The target was the ribonuclease VapC from Actinomycetes.

Target sequence: MTDSTYLPDVNVLFAAHVTGHPHHDVALSWLRLTSRYATCGTTEHGMIRLLSNPAANPDVTTAQAMTALTALRSRRQHTFWRDDTSLAEPLVDTTRMVGHKQVTDFHLLNLAAHYNGVLVTLDGKLERALSPADRKHILTLQP

Starting antibody Fv, with VH and VL each numbered sequentially: VH: QVQLQQPGSELVRPGASVKLSCKASGYIVGWVDTHWVKQRPGQGLEWIGNILALFEEINYNEKFKRKATLTVDTSSNTAYMELSSLTSEDSAVYFCTVLLLGYWGQGTSVTVSS VL: DVVMTQTPLSLPVSLGDQASISCRSSQSLPEKDGNIELHWYLQKPGQSPKLLIYKVSNRFSGVPDRFSGSGSGTDFTLKISRVEAEDLGVYFCSQLSYLPITFGGGTKLEIK

Co-folded model of the target and the binder:
Amino acid sequence: MTDSTYLPDVNVLFAAHVTGHPHHDVALSWLRLTSRYATCGTTEHGMIRLLSNPAANPDVTTAQAMTALTALRSRRQHTFWRDDTSLAEPLVDTTRMVGHKQVTDFHLLNLAAHYNGVLVTLDGKLERALSPADRKHILTLQP
Amino acid sequence: QVQLQQPGSELVRPGASVKLSCKASGYIVGWVDTHWVKQRPGQGLEWIGNILALFEEINYNEKFKRKATLTVDTSSNTAYMELSSLTSEDSAVYFCTVLLLGYWGQGTSVTVSS
Amino acid sequence: DVVMTQTPLSLPVSLGDQASISCRSSQSLPEKDGNIELHWYLQKPGQSPKLLIYKVSNRFSGVPDRFSGSGSGTDFTLKISRVEAEDLGVYFCSQLSYLPITFGGGTKLEIK
């Protein structure tokens, strides 16, 4: 492992908190062992929204999801990254973006590049879409 | 909405153990850090330890490491602290708290009496 | 262990007075993401402590604006601009940056 700071995407954070999720074990094990991880406005917003989405998680309120975020932020391994980058001034090759559904992924990748860190995802398709130069800023967790 | 419910008092004999409960509502106990704090009459506050069960993180103040055991039962949404080998020095009010959210239980008064 | 020293131990006031309570840490409290984990609690007689100020200067929900906090490094201050009867009790500072978490010895705010 490097001295890099890792940015878990929303799905990694969701999976780590939800015992019945197919990727719960890999996401939670990763989050437990990571020495430095970040959240940003986008991932924090997405975490609350997804944890409290009744279609995804019927017994969790927004208040409960917000308390989970507070605890995640309180761990000594945690740091906060401001969402202070723009895809209008990208640090990664955005010509690889296929469509509207990848915009958040590329925003998070661009943010990780800005902070000289690594986006952590469960989606191998994103990593495969990237240029070789940009793959240093992504880690795909394997089940 | 966040509440931590503790029993009001426990009377116990020296040398025995007691298991203090802290029932959480308004949050999922395993997802949030539960802290335990001791206060003897007219005294300040002493941190005993914390548990964040999702991450298997448990920390003890060294002073209490042989005295207290922290657990969580996710099915009842309840945090527990067991105090062992009780002496009169353990007579105190024990609070559970979610320090970062600013919520405290009302405290359990433990009296160790022969 | 980081020792938190509060002064004064007792602070007699008249209603309407300003009050100032000092909390000094035995080592500098670090800034992380623009925040210092220094917090203030009020314990009224017969009650549990209640969060008053978090991260040096932020008032907790429902806390009147006559309460303010400031400080950095090793020196932190809680101020009450106009003491009211409901403010009486024992004030504690706490640091959460280092384990074990430690509390100041308390300052009793009382009517003279």

All structures and binding effects described here were predicted by computation, and none was measured.

## Design 1: VH Leu54Phe

The replacement VH Leu54Phe, in CDR-H2, was predicted to boost binding. The leucine had rested against target His17 and Leu28, with its backbone hydrogen-bonded to target Arg32. Phenylalanine kept these contacts and also reached target Ala16 and Leu31, while the neighbouring VH Phe55 picked up target Leu72. The broader ring probably covered this largely nonpolar helical surface more completely. This design became the parent sequence.

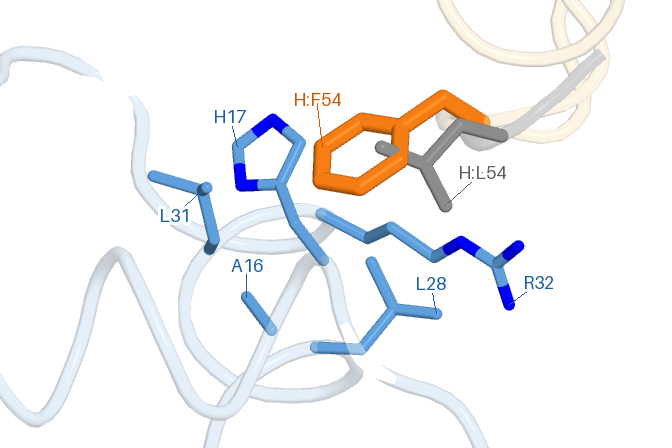
VH Leu54Phe, with the old side chain in gray, the new one in orange, and target Ala16, His17, Leu28, Leu31 and Arg32 in blue. The close-ups each come from a single predicted structure, whose polar contacts are dashed; the text counts only contacts that most of the models share.

## Design 2: VH Phe55Asp

With VH Phe55Asp, predicted binding was far weaker than for the parent sequence. The CDR-H2 phenylalanine had lain against target Leu31, Arg32, Leu72 and Arg75, whereas aspartate made only a salt bridge to Arg75. Elsewhere, VH Leu100 gained contact with target Thr70 and Ala71, but hydrogen bonds from VL Lys32 to the target His78 backbone and from VL Asp33 to target Thr79 were lost.

Arginine offers a greasy stem as well as a charged tip, and pairing with the charge apparently could not make up for the lost nonpolar packing. Phe55 was kept.

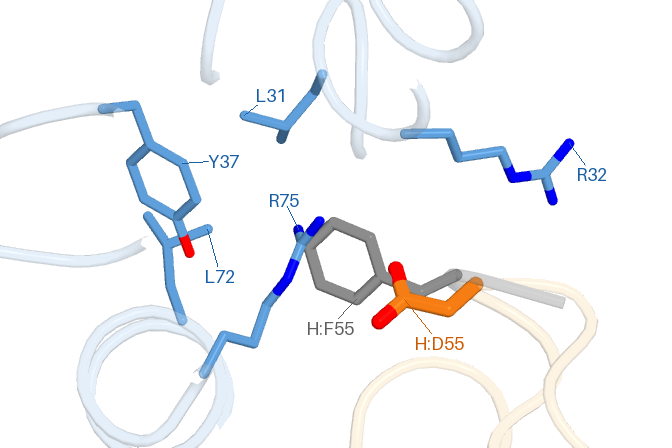
VH Phe55Asp beside target Leu31, Arg32, Tyr37, Leu72 and Arg75.

## Design 3: VL Asp33Tyr

VL Asp33Tyr, in CDR-L1, left predicted binding essentially unchanged. Aspartate had formed a hydrogen bond with target Thr79. Tyrosine lay along the target strand at His78, Thr79 and Phe80, hydrogen-bonding to their backbone and to the His78 side chain, while VH Leu101 lost touch with target Thr70. The richer contacts brought no net benefit, perhaps because polar groups on a strand can be satisfied about as well by water. The replacement was not carried forward.

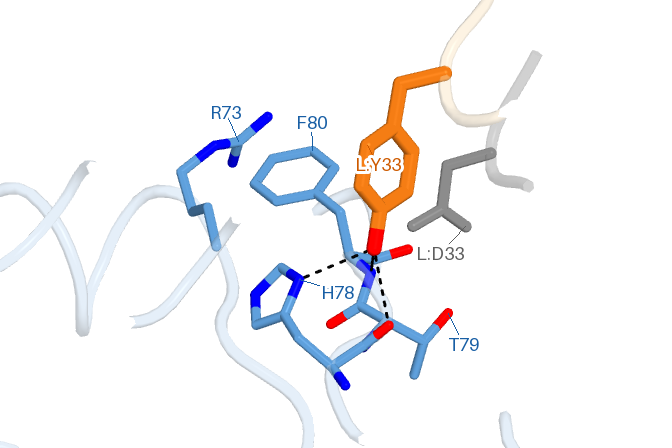
VL Asp33Tyr with target Arg73, His78, Thr79 and Phe80.

## Design 4: VH Phe55Arg

The modelled interaction got much weaker with VH Phe55Arg. The new arginine hydrogen-bonded to the backbone of target Leu31 and Arg32 and still leaned on target Arg75, but it placed its positive charge close to that of Arg75. The ring's packing against Leu31, Arg32 and Leu72 was gone. VH Asp33 gained a salt bridge to Arg75, and VL Lys32 lost its hydrogen bond to that residue's backbone.

Repulsion may have contributed, but since both charges fared badly here, loss of the hydrophobic ring was the likelier common cause. The parent sequence stayed as it was.

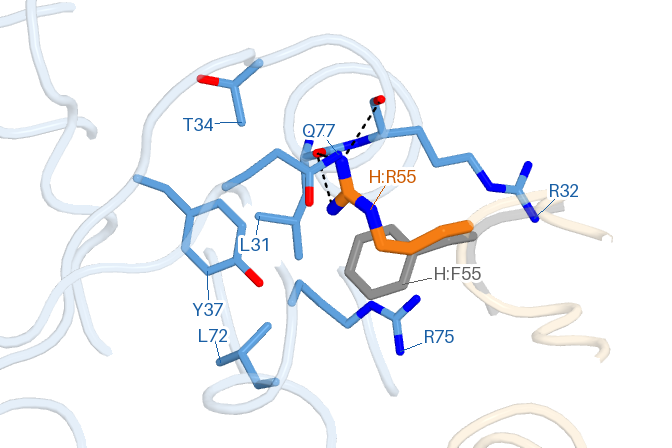
VH Phe55Arg among target residues including Leu31, Arg32, Leu72 and Arg75.

## Design 5: VH Leu52Phe

Predicted binding was improved by VH Leu52Phe. In the parent sequence, this CDR-H2 leucine had made no consistent contact with the target. Phenylalanine settled against target Ala71 and Arg75. Its greater reach probably closed a gap, and an aromatic face is well suited to both an alanine methyl group and an arginine side chain. The replacement joined VH Leu54Phe in the parent sequence.

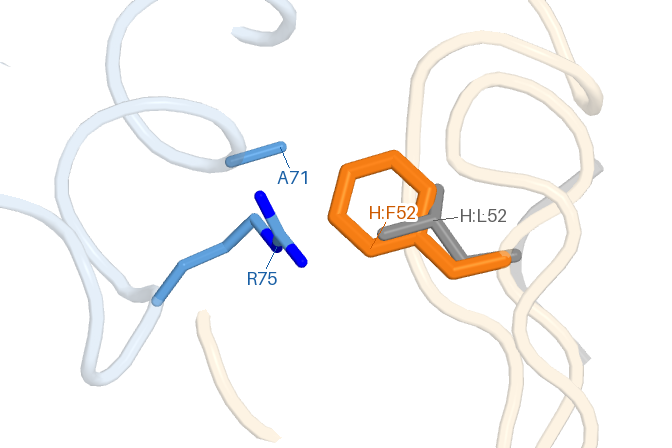
VH Leu52Phe next to target Ala71 and Arg75.

## Design 6: VH Leu100His

The design carrying VH Leu100His, in CDR-H3, ranked higher than the parent sequence. Both leucine and histidine sat against target Ser74, so the contacts did not explain the gain. A polar ring might be a better neighbour for a serine hydroxyl, although no new hydrogen bond appeared. The parent sequence now became VH Leu52Phe + Leu54Phe + Leu100His.

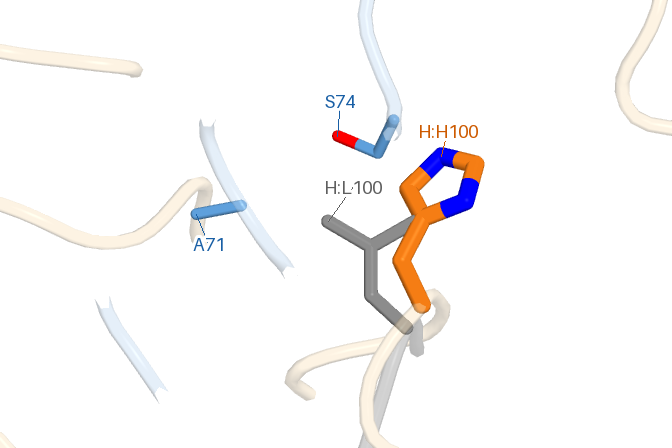
VH Leu100His near target Ala71 and Ser74.

## Design 7: VH Val32Leu

VH Val32Leu, in CDR-H1, was predicted to diminish binding sharply. Valine had fitted against Thr67 and Ala71 on a target helix. Leucine only grazed Thr67, and the adjacent VH Trp31 lost its contact with target Leu51. As both side chains are hydrophobic, shape was the likely problem: the longer leucine may have been unable to sit where the compact, beta-branched valine did without disturbing the loop. Val32 was retained.

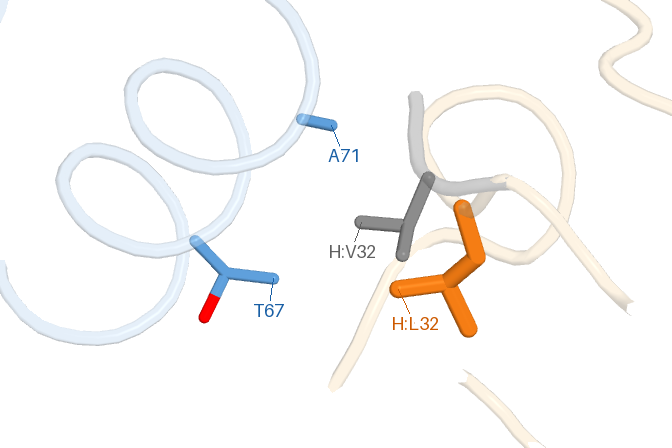
VH Val32Leu with target Thr67 and Ala71.

## Design 8: VH Ile28Trp

Predicted binding stayed about level with VH Ile28Trp. The CDR-H1 isoleucine had touched target Gln64, while tryptophan found no lasting partner. Farther away, VL Lys32 gained a hydrogen bond to the target Arg75 backbone, and the backbone of VL Ser97 lost one to target Arg76. The Gln64 contact therefore seemed to contribute little, and the larger ring added nothing. The replacement was set aside.

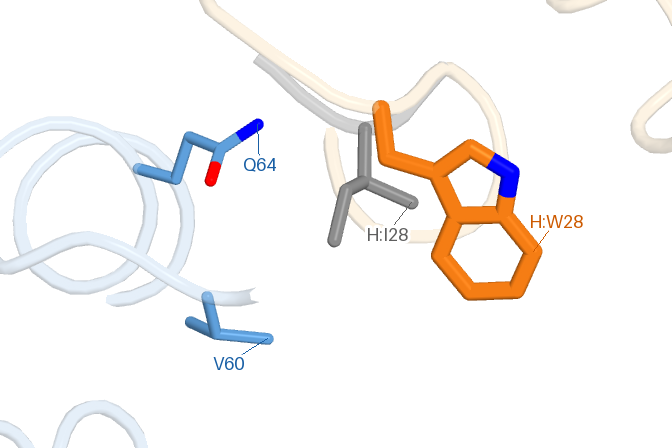
VH Ile28Trp near target Val60 and Gln64.

## Design 9: VL Lys32His

The CDR-L1 replacement VL Lys32His ranked about the same as the parent sequence. Lysine had hydrogen-bonded to the backbone of target His78. Histidine preserved that link and added one to the backbone of target Arg76. Either side chain can donate a hydrogen bond, which may be why they served equally well, and the lysine's full positive charge appeared dispensable. The parent sequence kept Lys32.

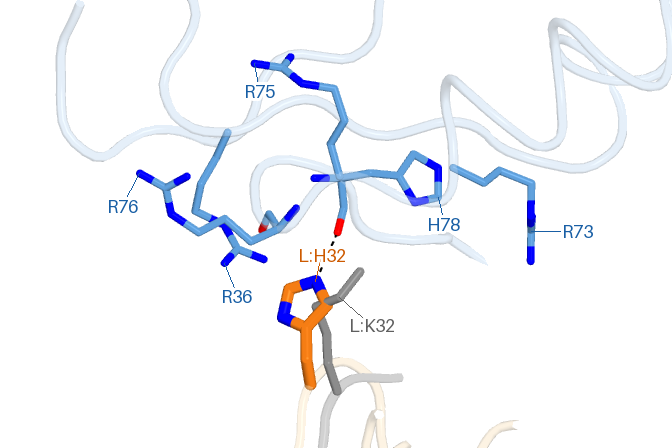
VL Lys32His among target Arg36, Arg73, Arg75, Arg76 and His78.

## Design 10: VH Leu101Trp

With VH Leu101Trp, in CDR-H3, predicted binding was reduced. Leucine had packed against target Thr67 and Thr70. Tryptophan kept both and extended to target Ala71, but VH Val32 lost its contact with Thr67. The bulky indole may have crowded a helix face that was already well covered, gaining surface at the expense of a neighbour's fit. The replacement was dropped.

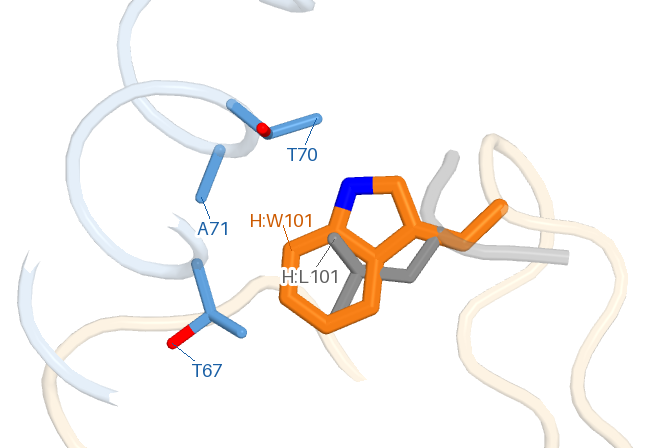
VH Leu101Trp against target Thr67, Thr70 and Ala71.

## Design 11: VH Trp31Asn

The modelled interaction got weaker with VH Trp31Asn. This CDR-H1 tryptophan had spanned target His17, Leu51, Val60 and Ala68, a mostly hydrophobic group drawn from distant parts of the chain. Asparagine merely brushed target His17, Ala68 and Ala71, although VL Lys32 gained a hydrogen bond to the target Arg75 backbone. A small polar amide probably left unfilled the space that the indole had occupied. Trp31 remained in the parent sequence.

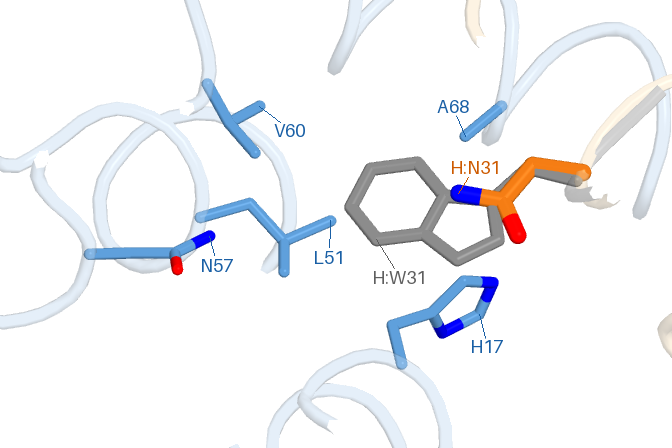
VH Trp31Asn with target His17, Leu51, Asn57, Val60 and Ala68.

## Design 12: VH Ala53Tyr

VH Ala53Tyr, in CDR-H2, made no appreciable difference to predicted binding. Alanine had contributed through a backbone hydrogen bond to target Arg32. With tyrosine, that bond gave way to a glancing contact with the same arginine. The side chain probably pointed away from the target, so an aromatic ring had little to cover, unlike those at VH positions 52 and 54. The parent sequence was unchanged.

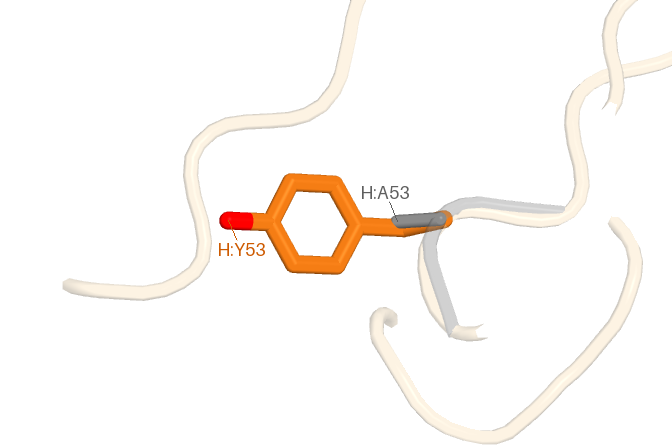
VH Ala53Tyr, with no target residue near enough to be drawn.

## Design 13: VH Phe55Tyr

Predicted binding was weaker with VH Phe55Tyr. Tyrosine held on to target Leu31, Arg32 and Arg75 but lost the phenylalanine's contact with target Leu72. The backbone hydrogen bond from VH Ala53 to Arg32 also disappeared, while new ones joined VL Lys32 to the Arg75 backbone and the VL Leu96 backbone to target Arg76.

The penalty was smaller than with aspartate or arginine, consistent with the ring preserving most of the packing. Even a hydroxyl seemed unwelcome, however, and every replacement tried here had given up Leu72. Phe55 stayed.

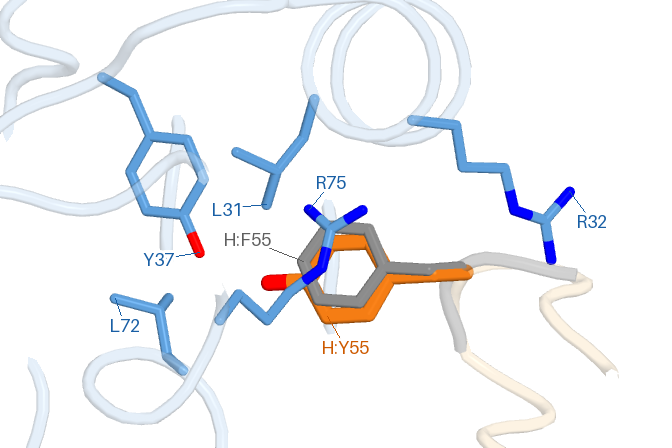
VH Phe55Tyr beside target Leu31, Arg32, Tyr37, Leu72 and Arg75.

## Design 14: VH Glu56Asp

For VH Glu56Asp, in CDR-H2, predicted binding was little changed. Glutamate had both rested on target Arg32 and formed a salt bridge with it. The shorter aspartate stayed in contact but lost the bridge. That ion pair was evidently worth little, as is common where charges remain accessible to water. The replacement was not adopted.

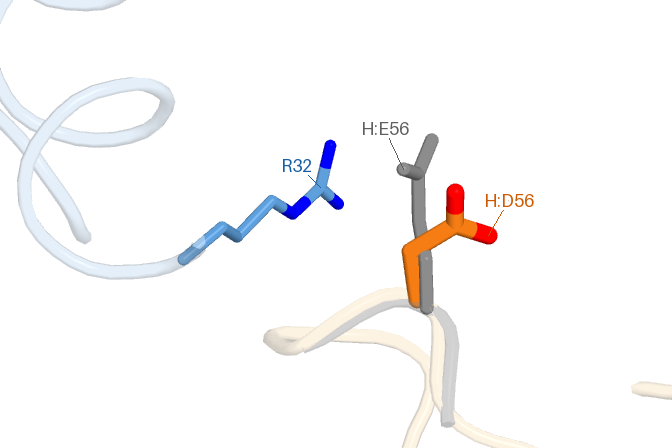
VH Glu56Asp next to target Arg32.

## The final design and the target's preferences

The best design was VH Leu52Phe + Leu54Phe + Leu100His, with VL unaltered. Its predicted binding was far stronger than that of the starting antibody, and its interface was modelled with confidence.

Final sequence: VH: QVQLQQPGSELVRPGASVKLSCKASGYIVGWVDTHWVKQRPGQGLEWIGNIFAFFEEINYNEKFKRKATLTVDTSSNTAYMELSSLTSEDSAVYFCTVLHLGYWGQGTSVTVSS VL: DVVMTQTPLSLPVSLGDQASISCRSSQSLPEKDGNIELHWYLQKPGQSPKLLIYKVSNRFSGVPDRFSGSGSGTDFTLKISRVEAEDLGVYFCSQLSYLPITFGGGTKLEIK

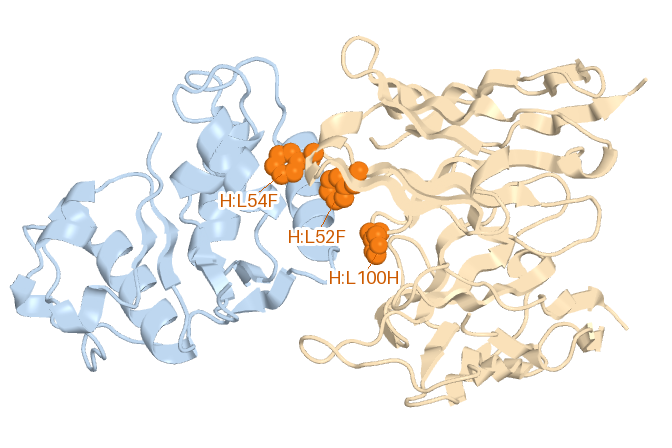
The whole final complex, with the target in pale blue, the binder in pale orange and the side chains that differ from the start as orange spheres.

The predictions favored an interface carried by well-fitted hydrophobic side chains on VH. In CDR-H2, they favored phenylalanine at position 52 against target Ala71 and Arg75, at 54 over target Ala16, His17, Leu28 and Leu31, and at 55 among target Leu31, Arg32, Leu72 and Arg75. In CDR-H1, they favored the large Trp31 against target His17, Leu51, Val60 and Ala68. Along the target helix bearing Thr67, Thr70 and Ala71, the modest size of VH Val32 and Leu101 was preferred, and beside target Ser74, histidine outranked leucine at VH 100.

The replacements tried at VH 28, 53 and 56 and at VL 32 and 33 were neutral in the models, even when they added hydrogen bonds or removed a salt bridge. The predictions argued against a charge or hydroxyl at VH 55, despite the nearby target arginines, against a small polar residue at VH 31, and against extra bulk at VH 32 or 101.